A tyrosine ringed by arginines was the most distinctive residue of this largely helical site on the LPS-assembly lipoprotein from Rhodobacterales. All structures and shifts in binding described here were computed, not measured.

Target sequence: MWSSDRPTRRGALGLVLAVGGCGFRPLYAPDAGGGALHGQVRLEGVEGREGYYFRRALRRRLGDPASDAAYTLTVALTFSERGLAITPTDDITRVDVTGEARYALTPHGAETPTTQGVARSVSAYNTLANPYATRVAADDAARRIAEDLATRVFLRIAAAA

The 63-residue starting minibinder: QYHVEWKYEFSDEERREVYNILLQIRYNLIMIFDRFAKKGAPESDYEAVDDMIEITTAMLDGL

Predicted starting complex, target first:
Amino acid sequence: MWSSDRPTRRGALGLVLAVGGCGFRPLYAPDAGGGALHGQVRLEGVEGREGYYFRRALRRRLGDPASDAAYTLTVALTFSERGLAITPTDDITRVDVTGEARYALTPHGAETPTTQGVARSVSAYNTLANPYATRVAADDAARRIAEDLATRVFLRIAAAA
Amino acid sequence: QYHVEWKYEFSDEERREVYNILLQIRYNLIMIFDRFAKKGAPESDYEAVDDMIEITTAMLDGL
Repeated sequence: MWSSDRPTRRGALGLVLAVGGCGFRPLYAPDAGGGALHGQVRLEGVEGREGYYFRRALRRRLGDPASDAAYTLTVALTFSERGLAITPTDDITRVDVTGEARYALTPHGAETPTTQGVARSVSAYNTLANPYATRVAADDAARRIAEDLATRVFLRIAAAA
Repeated sequence: QYHVEWKYEFSDEERREVYNILLQIRYNLIMIFDRFAKKGAPESDYEAVDDMIEITTAMLDGL
């Protein structure tokens, strides 16, 4: 079974906006979001389930790298949780989840990155009496953070490239 | 993305039971996903398990 979700849209003319701002590019045509980086970035470093969600989301913007991709993007993901009691007599607690992506974009053959930094994203979930529901909520929060981090890293490297 | 609409109407007790069973299924799928991650499984294995998680989620949302 193959994926047949290949958009053949003719939306290039309808989405062009003249925006007065440095570093912003109007959205037009399917690969306009990646710009000069599309197909040019090899991703390294991300592992695990959150890494999978990060890679998938980033690939939507950057596409698969060519064999001669001009850049390597190295990303380290970390996640931390902080629980809060909501009331002293109830077991309903909120858990804040913070994700961090440390990234560096390095041109092929270079010793130093052209851009690097740290992106952060936060979400939260409630602990529930049902432990299965709590794990599902935690997983969903981590997925949302990983996907948001991919967007933030993409915007940072696209603006610098 | 999946959309599920149940054709059978559950009593309140049946709905709670089906909900808890589906929730346990999704939890176990997440555990399988974690095992694949520890093994460094190929991307297609992650996609297969993630698709089952999405289907299970749609079934839960339809209750």

Each trial changed the binder and was compared with the reference, meaning the best design up to that point, initially the starting sequence.

With phenylalanine in place of Tyr27, on the binder's first helix, predicted affinity was about the same, and the reference was kept. Neither design had a reliable placement on the target, so contacts could not explain why the hydroxyl seemed dispensable.

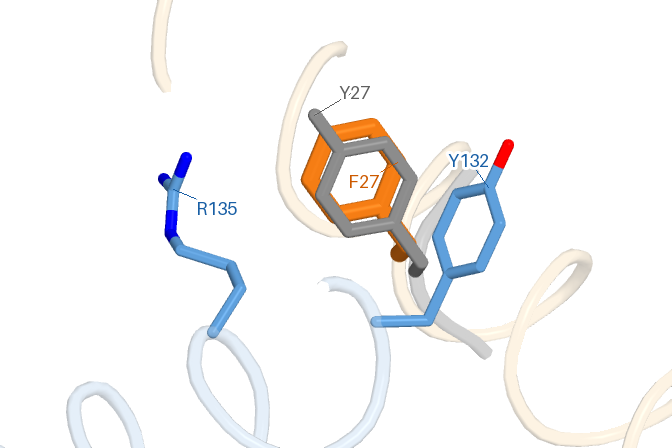
Phenylalanine (orange, new) in place of Tyr27 (gray, old), with the target's Tyr132 and Arg135 in blue. Dashes in these pictures mark polar contacts in a single prediction; the text counts only contacts that most of the models share.

Tyrosine in place of Glu43, on the second helix, made predicted binding weaker. The negative charge may have mattered, but the binding geometry was too uncertain to tell.

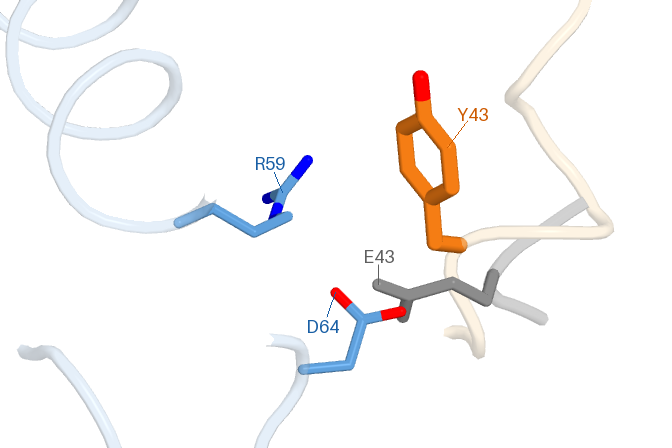
Tyrosine in place of Glu43, with target Arg59 and Asp64 and the old binder overlaid on the new pose.

Lysine in place of Tyr27 was predicted to diminish binding. A flexible cation replaced an aromatic ring, with no dependable model of either one's contacts.

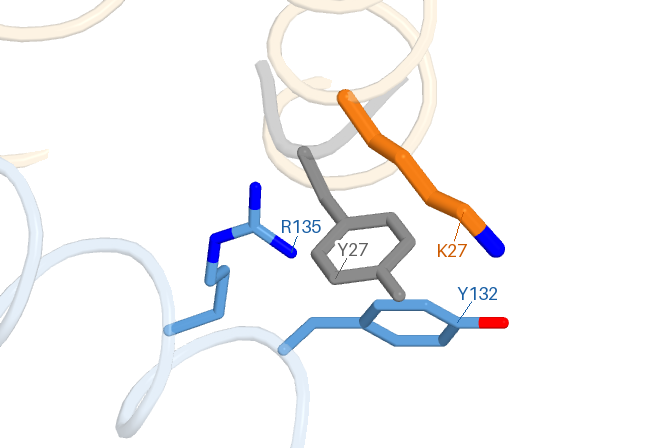
Lysine in place of Tyr27, with target Tyr132 and Arg135.

Glutamate in place of Phe33, on the first helix, brought a predicted loss. The position may have needed a nonpolar group, an inference from chemistry alone.

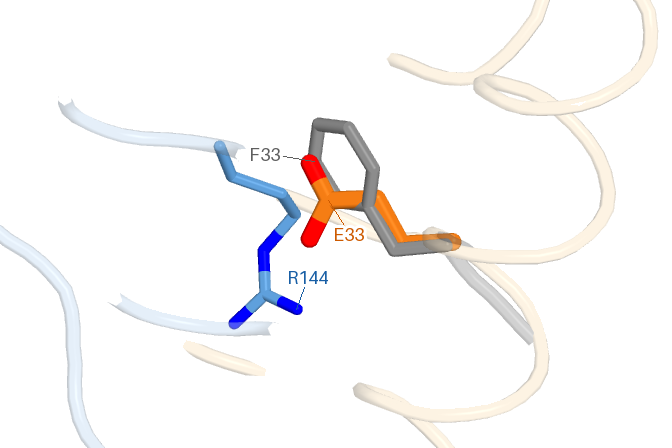
Glutamate in place of Phe33, with target Arg144 and the old binder overlaid on the new pose.

Serine in place of Thr57, on the second helix, was predicted to be tolerated. Removing a methyl group made little difference, and the change was not carried forward.

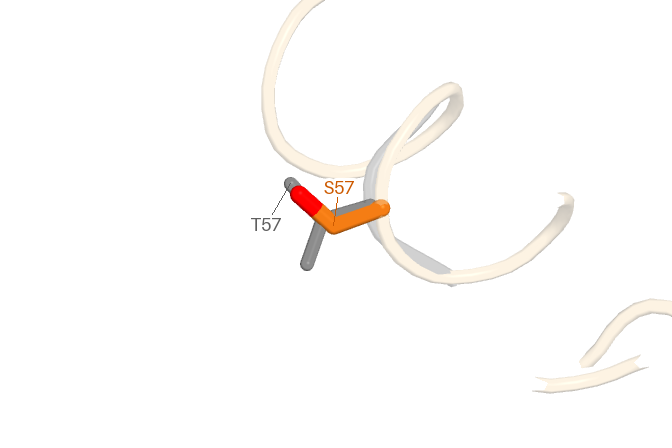
Serine in place of Thr57, with no target residue near enough to draw.

With isoleucine in place of Glu47, predicted affinity fell. Removing an acid from the second helix was again costly, although its partners could not be assigned.

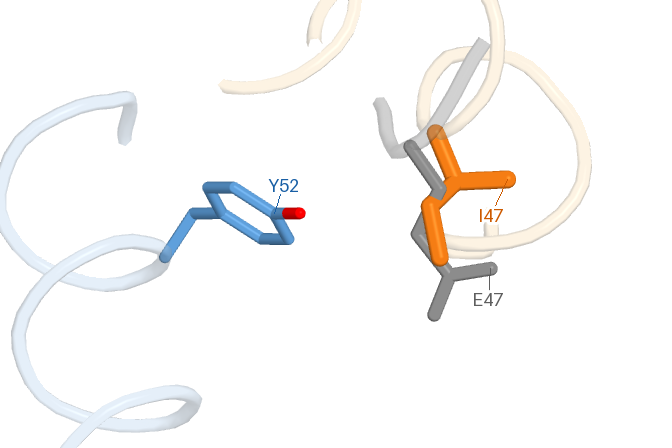
Isoleucine in place of Glu47, with target Tyr52.

Phenylalanine in place of Met31, on the first helix, was predicted to be damaging. A rigid ring may have fitted less easily than a flexible chain, but no trustworthy contacts supported this.

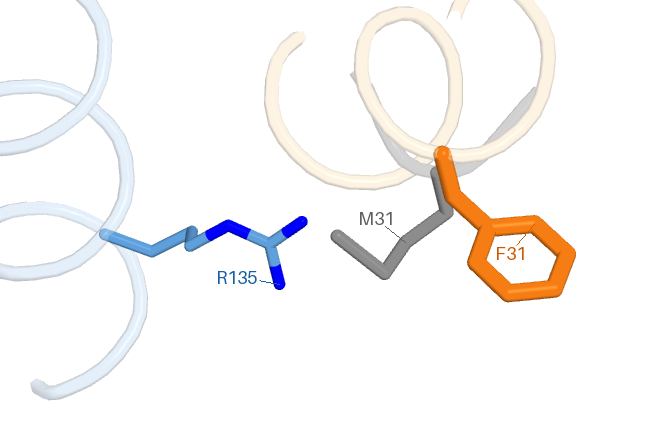
Phenylalanine in place of Met31, with target Arg135.

Arginine in place of Tyr27 weakened predicted binding. Like lysine, it was a poor substitute for the ring, and the interface remained unresolved.

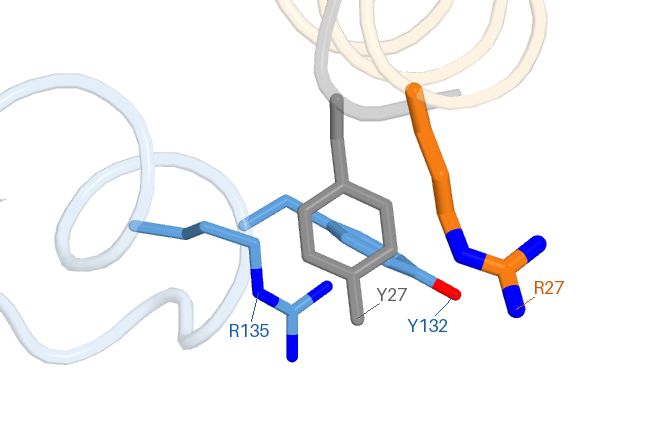
Arginine in place of Tyr27, with target Tyr132 and Arg135.

Methionine in place of Tyr27 also gave a predicted loss. Because methionine is neutral, positive charge could not explain every loss here. Only phenylalanine had matched tyrosine, suggesting a preference for a flat aromatic face.

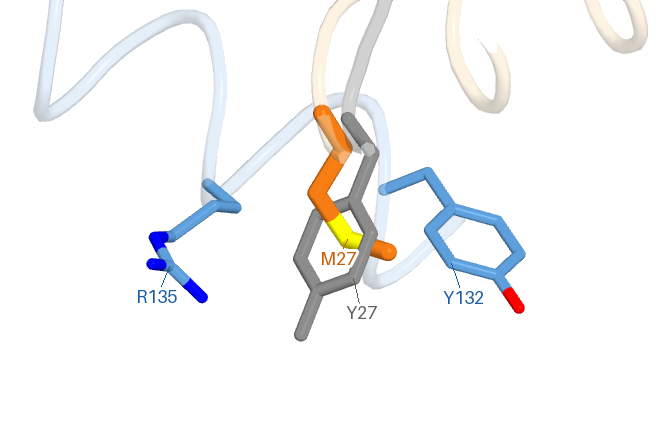
Methionine in place of Tyr27, with target Tyr132 and Arg135.

One trial combined tyrosine in place of Leu23, leucine in place of Ile30 and arginine in place of Glu43, and predicted affinity fell. It altered bulk and branching on the first helix and reversed a charge on the second. These effects could not be separated, and no credible pose emerged.

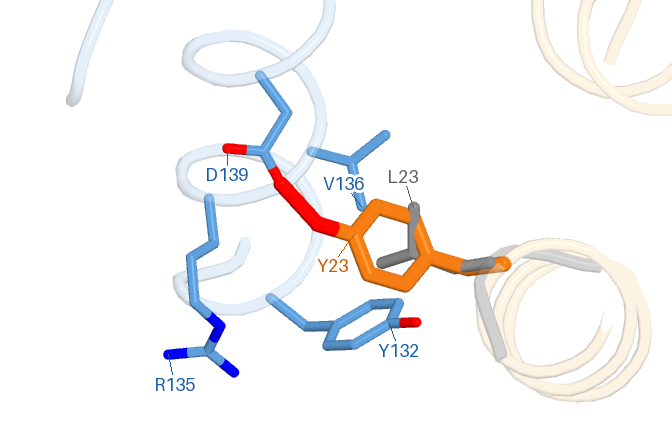
Tyrosine in place of Leu23, with target Tyr132, Arg135, Val136 and Asp139 and the old binder overlaid on the new pose.

With lysine in place of Tyr46, on the second helix, predicted binding was weaker. Either lost nonpolar surface or added charge could have been responsible, and the uncertain placement left this open.

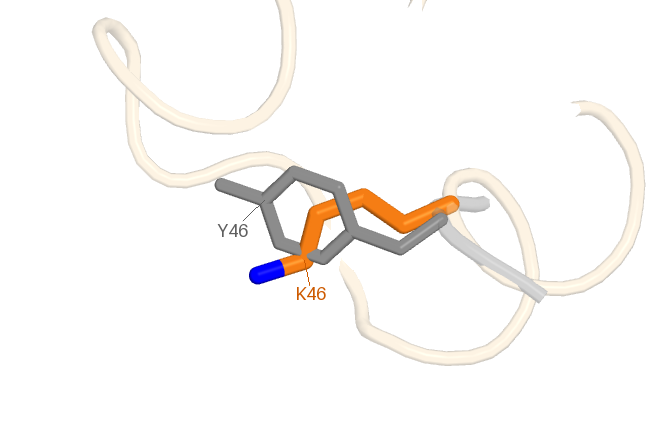
Lysine in place of Tyr46, with the old binder overlaid on the new pose and no target residue near enough to draw.

Leucine in place of Phe33 produced a large predicted gain and became the reference. The binder now had a well-defined position, in which its Leu33 rested against the target's Arg49 and Tyr53. Leucine is smaller than phenylalanine and, unlike the glutamate tried earlier, nonpolar. It plausibly fitted against the tyrosine ring and the arginine's hydrocarbon stem where phenylalanine was too bulky.

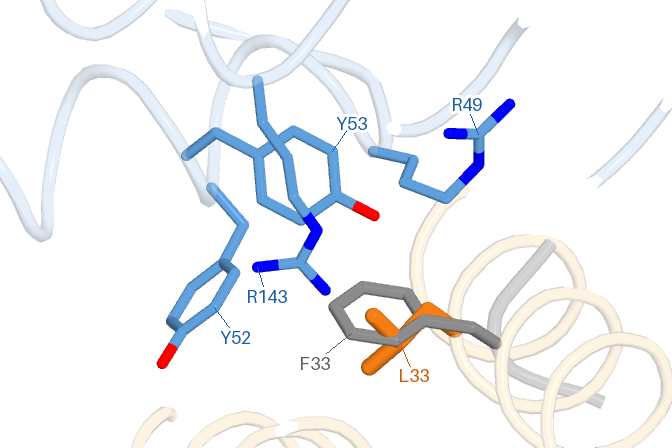
Leucine in place of Phe33, with target Arg49, Tyr52, Tyr53 and Arg143.

Tyrosine in place of Arg26, aspartate in place of Leu33 and tryptophan in place of Asp50 together made predicted affinity fall sharply. In the reference, binder Arg26 lay against target Val136 and formed salt bridges with Asp139 and Asp140, despite the nearby positive charge of target Arg143. Binder Asp50 touched target Tyr52 and paired with Arg56 and Arg143. The variant removed both of these binder side chains, put a charge where leucine had packed, and could no longer be placed reliably. Aspartate at position 33 echoed the unfavorable glutamate, but its share of the loss was not isolated.

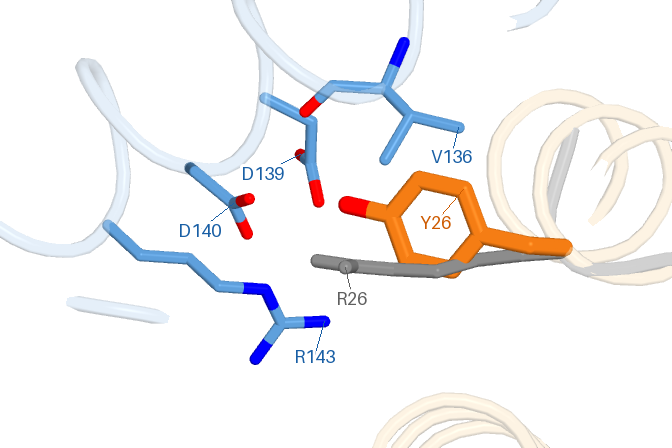
Tyrosine in place of Arg26, with target Val136, Asp139, Asp140 and Arg143 and the variant overlaid on the earlier design's pose.

Lysine in place of Gln24, methionine in place of Tyr46 and phenylalanine in place of Asp50 were together predicted to boost binding, and all entered the reference. Binder positions 24 and 46 kept their respective target partners, Tyr132 and Tyr52. Position 50 gave up its salt bridges, and the new ring lay against target Tyr52, Tyr53, Arg56 and Arg143. Aromatic faces can associate with both tyrosine rings and arginine's flat charged group, which may have compensated.

Contacts also shifted elsewhere. Binder Leu23 reached target Tyr132, binder Leu33 reached target Tyr52, and binder Glu54 formed a salt bridge with target Arg143. Binder Arg26 lost its bridge to target Asp139 but was no longer close to that arginine, while binder Asn20 lost a hydrogen bond to target Asn130. No single change could be credited.

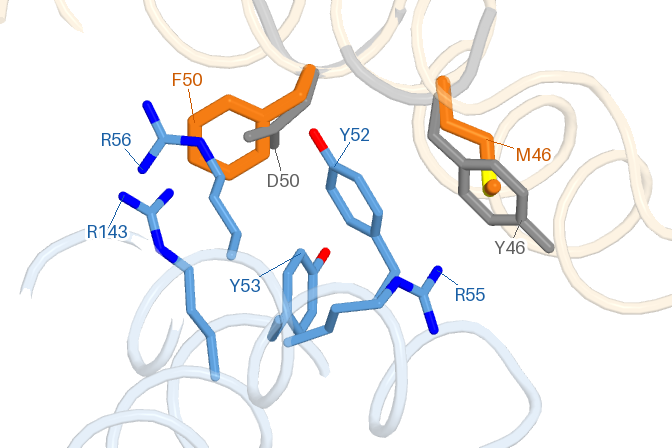
Phenylalanine in place of Asp50 and methionine in place of Tyr46, with target Tyr52, Tyr53, Arg55, Arg56 and Arg143.

With isoleucine in place of Leu23, predicted affinity rose, and this variant became the reference. Both isomers touched the target's Tyr132, Ala133 and Val136, so the immediate partners did not explain the gain. The hydrogen bond from binder Asn20 to target Asn130 returned, suggesting that the different branching let this stretch of helix settle more favorably.

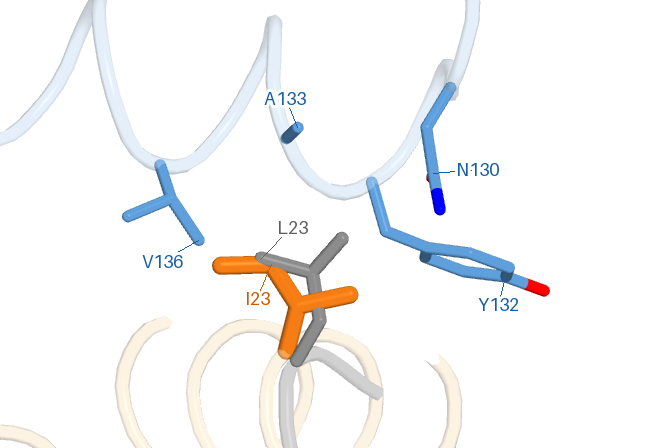
Isoleucine in place of Leu23, with target Asn130, Tyr132, Ala133 and Val136.

Arginine in place of Ile30 was predicted to be severely damaging and was not kept. Isoleucine had nestled against the target's Arg49, Val136 and Asp139. The arginine still touched Arg49 and Asp139, but lost Val136 and brought its charge close to target Arg49 and Arg135. Repulsion and lost nonpolar packing probably outweighed any attraction to the aspartate.

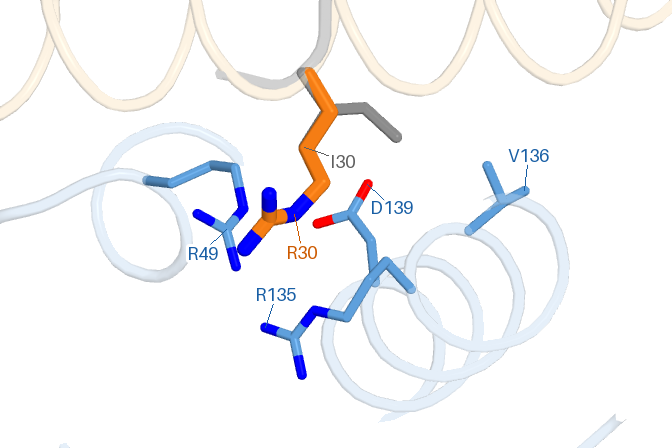
Arginine in place of Ile30, with target Arg49, Arg135, Val136 and Asp139.

The best design overall carried Ile23, Lys24, Leu33, Met46 and Phe50. Its predicted binding was far stronger than that of the start, and its interface was modelled with confidence.

Final sequence: QYHVEWKYEFSDEERREVYNILIKIRYNLIMILDRFAKKGAPESDMEAVFDMIEITTAMLDGL

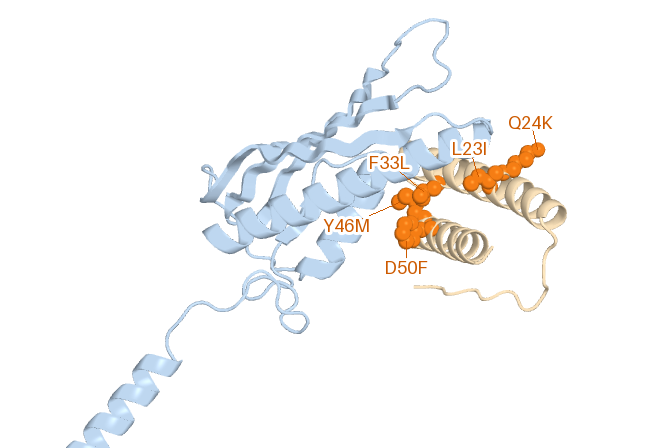
The whole final complex, with the target pale blue, the binder pale orange and side chains that differ from the start as orange spheres.

The predictions favored a binder with nonpolar packing on both helices. On the first, Ile23 and Ile30 covered the patch around target Val136, while Leu33, the largest isolated gain, met target Arg49, Tyr52 and Tyr53. Binder position 27 favored an aromatic ring, which in the final model lay against target Tyr132 and Arg135 and hydrogen-bonded to the latter. On the second helix, Met46 and Phe50 met target Tyr52, the tyrosine among the arginines, although they were favored only as part of a combined change.

Complementary charges surrounded this packing. Binder Arg26 paired with target Asp140, and binder Asp34 with target Arg49. The binder's Glu43, Glu47 and Glu54 collectively engaged target Arg55, Arg56, Arg59 and Arg143, which may explain the early losses at positions 43 and 47. The predictions argued against removing those two acids, against non-aromatic residues at 27, against phenylalanine at 31 or 33, and against placing charge at the packing positions 30, 33 and 46.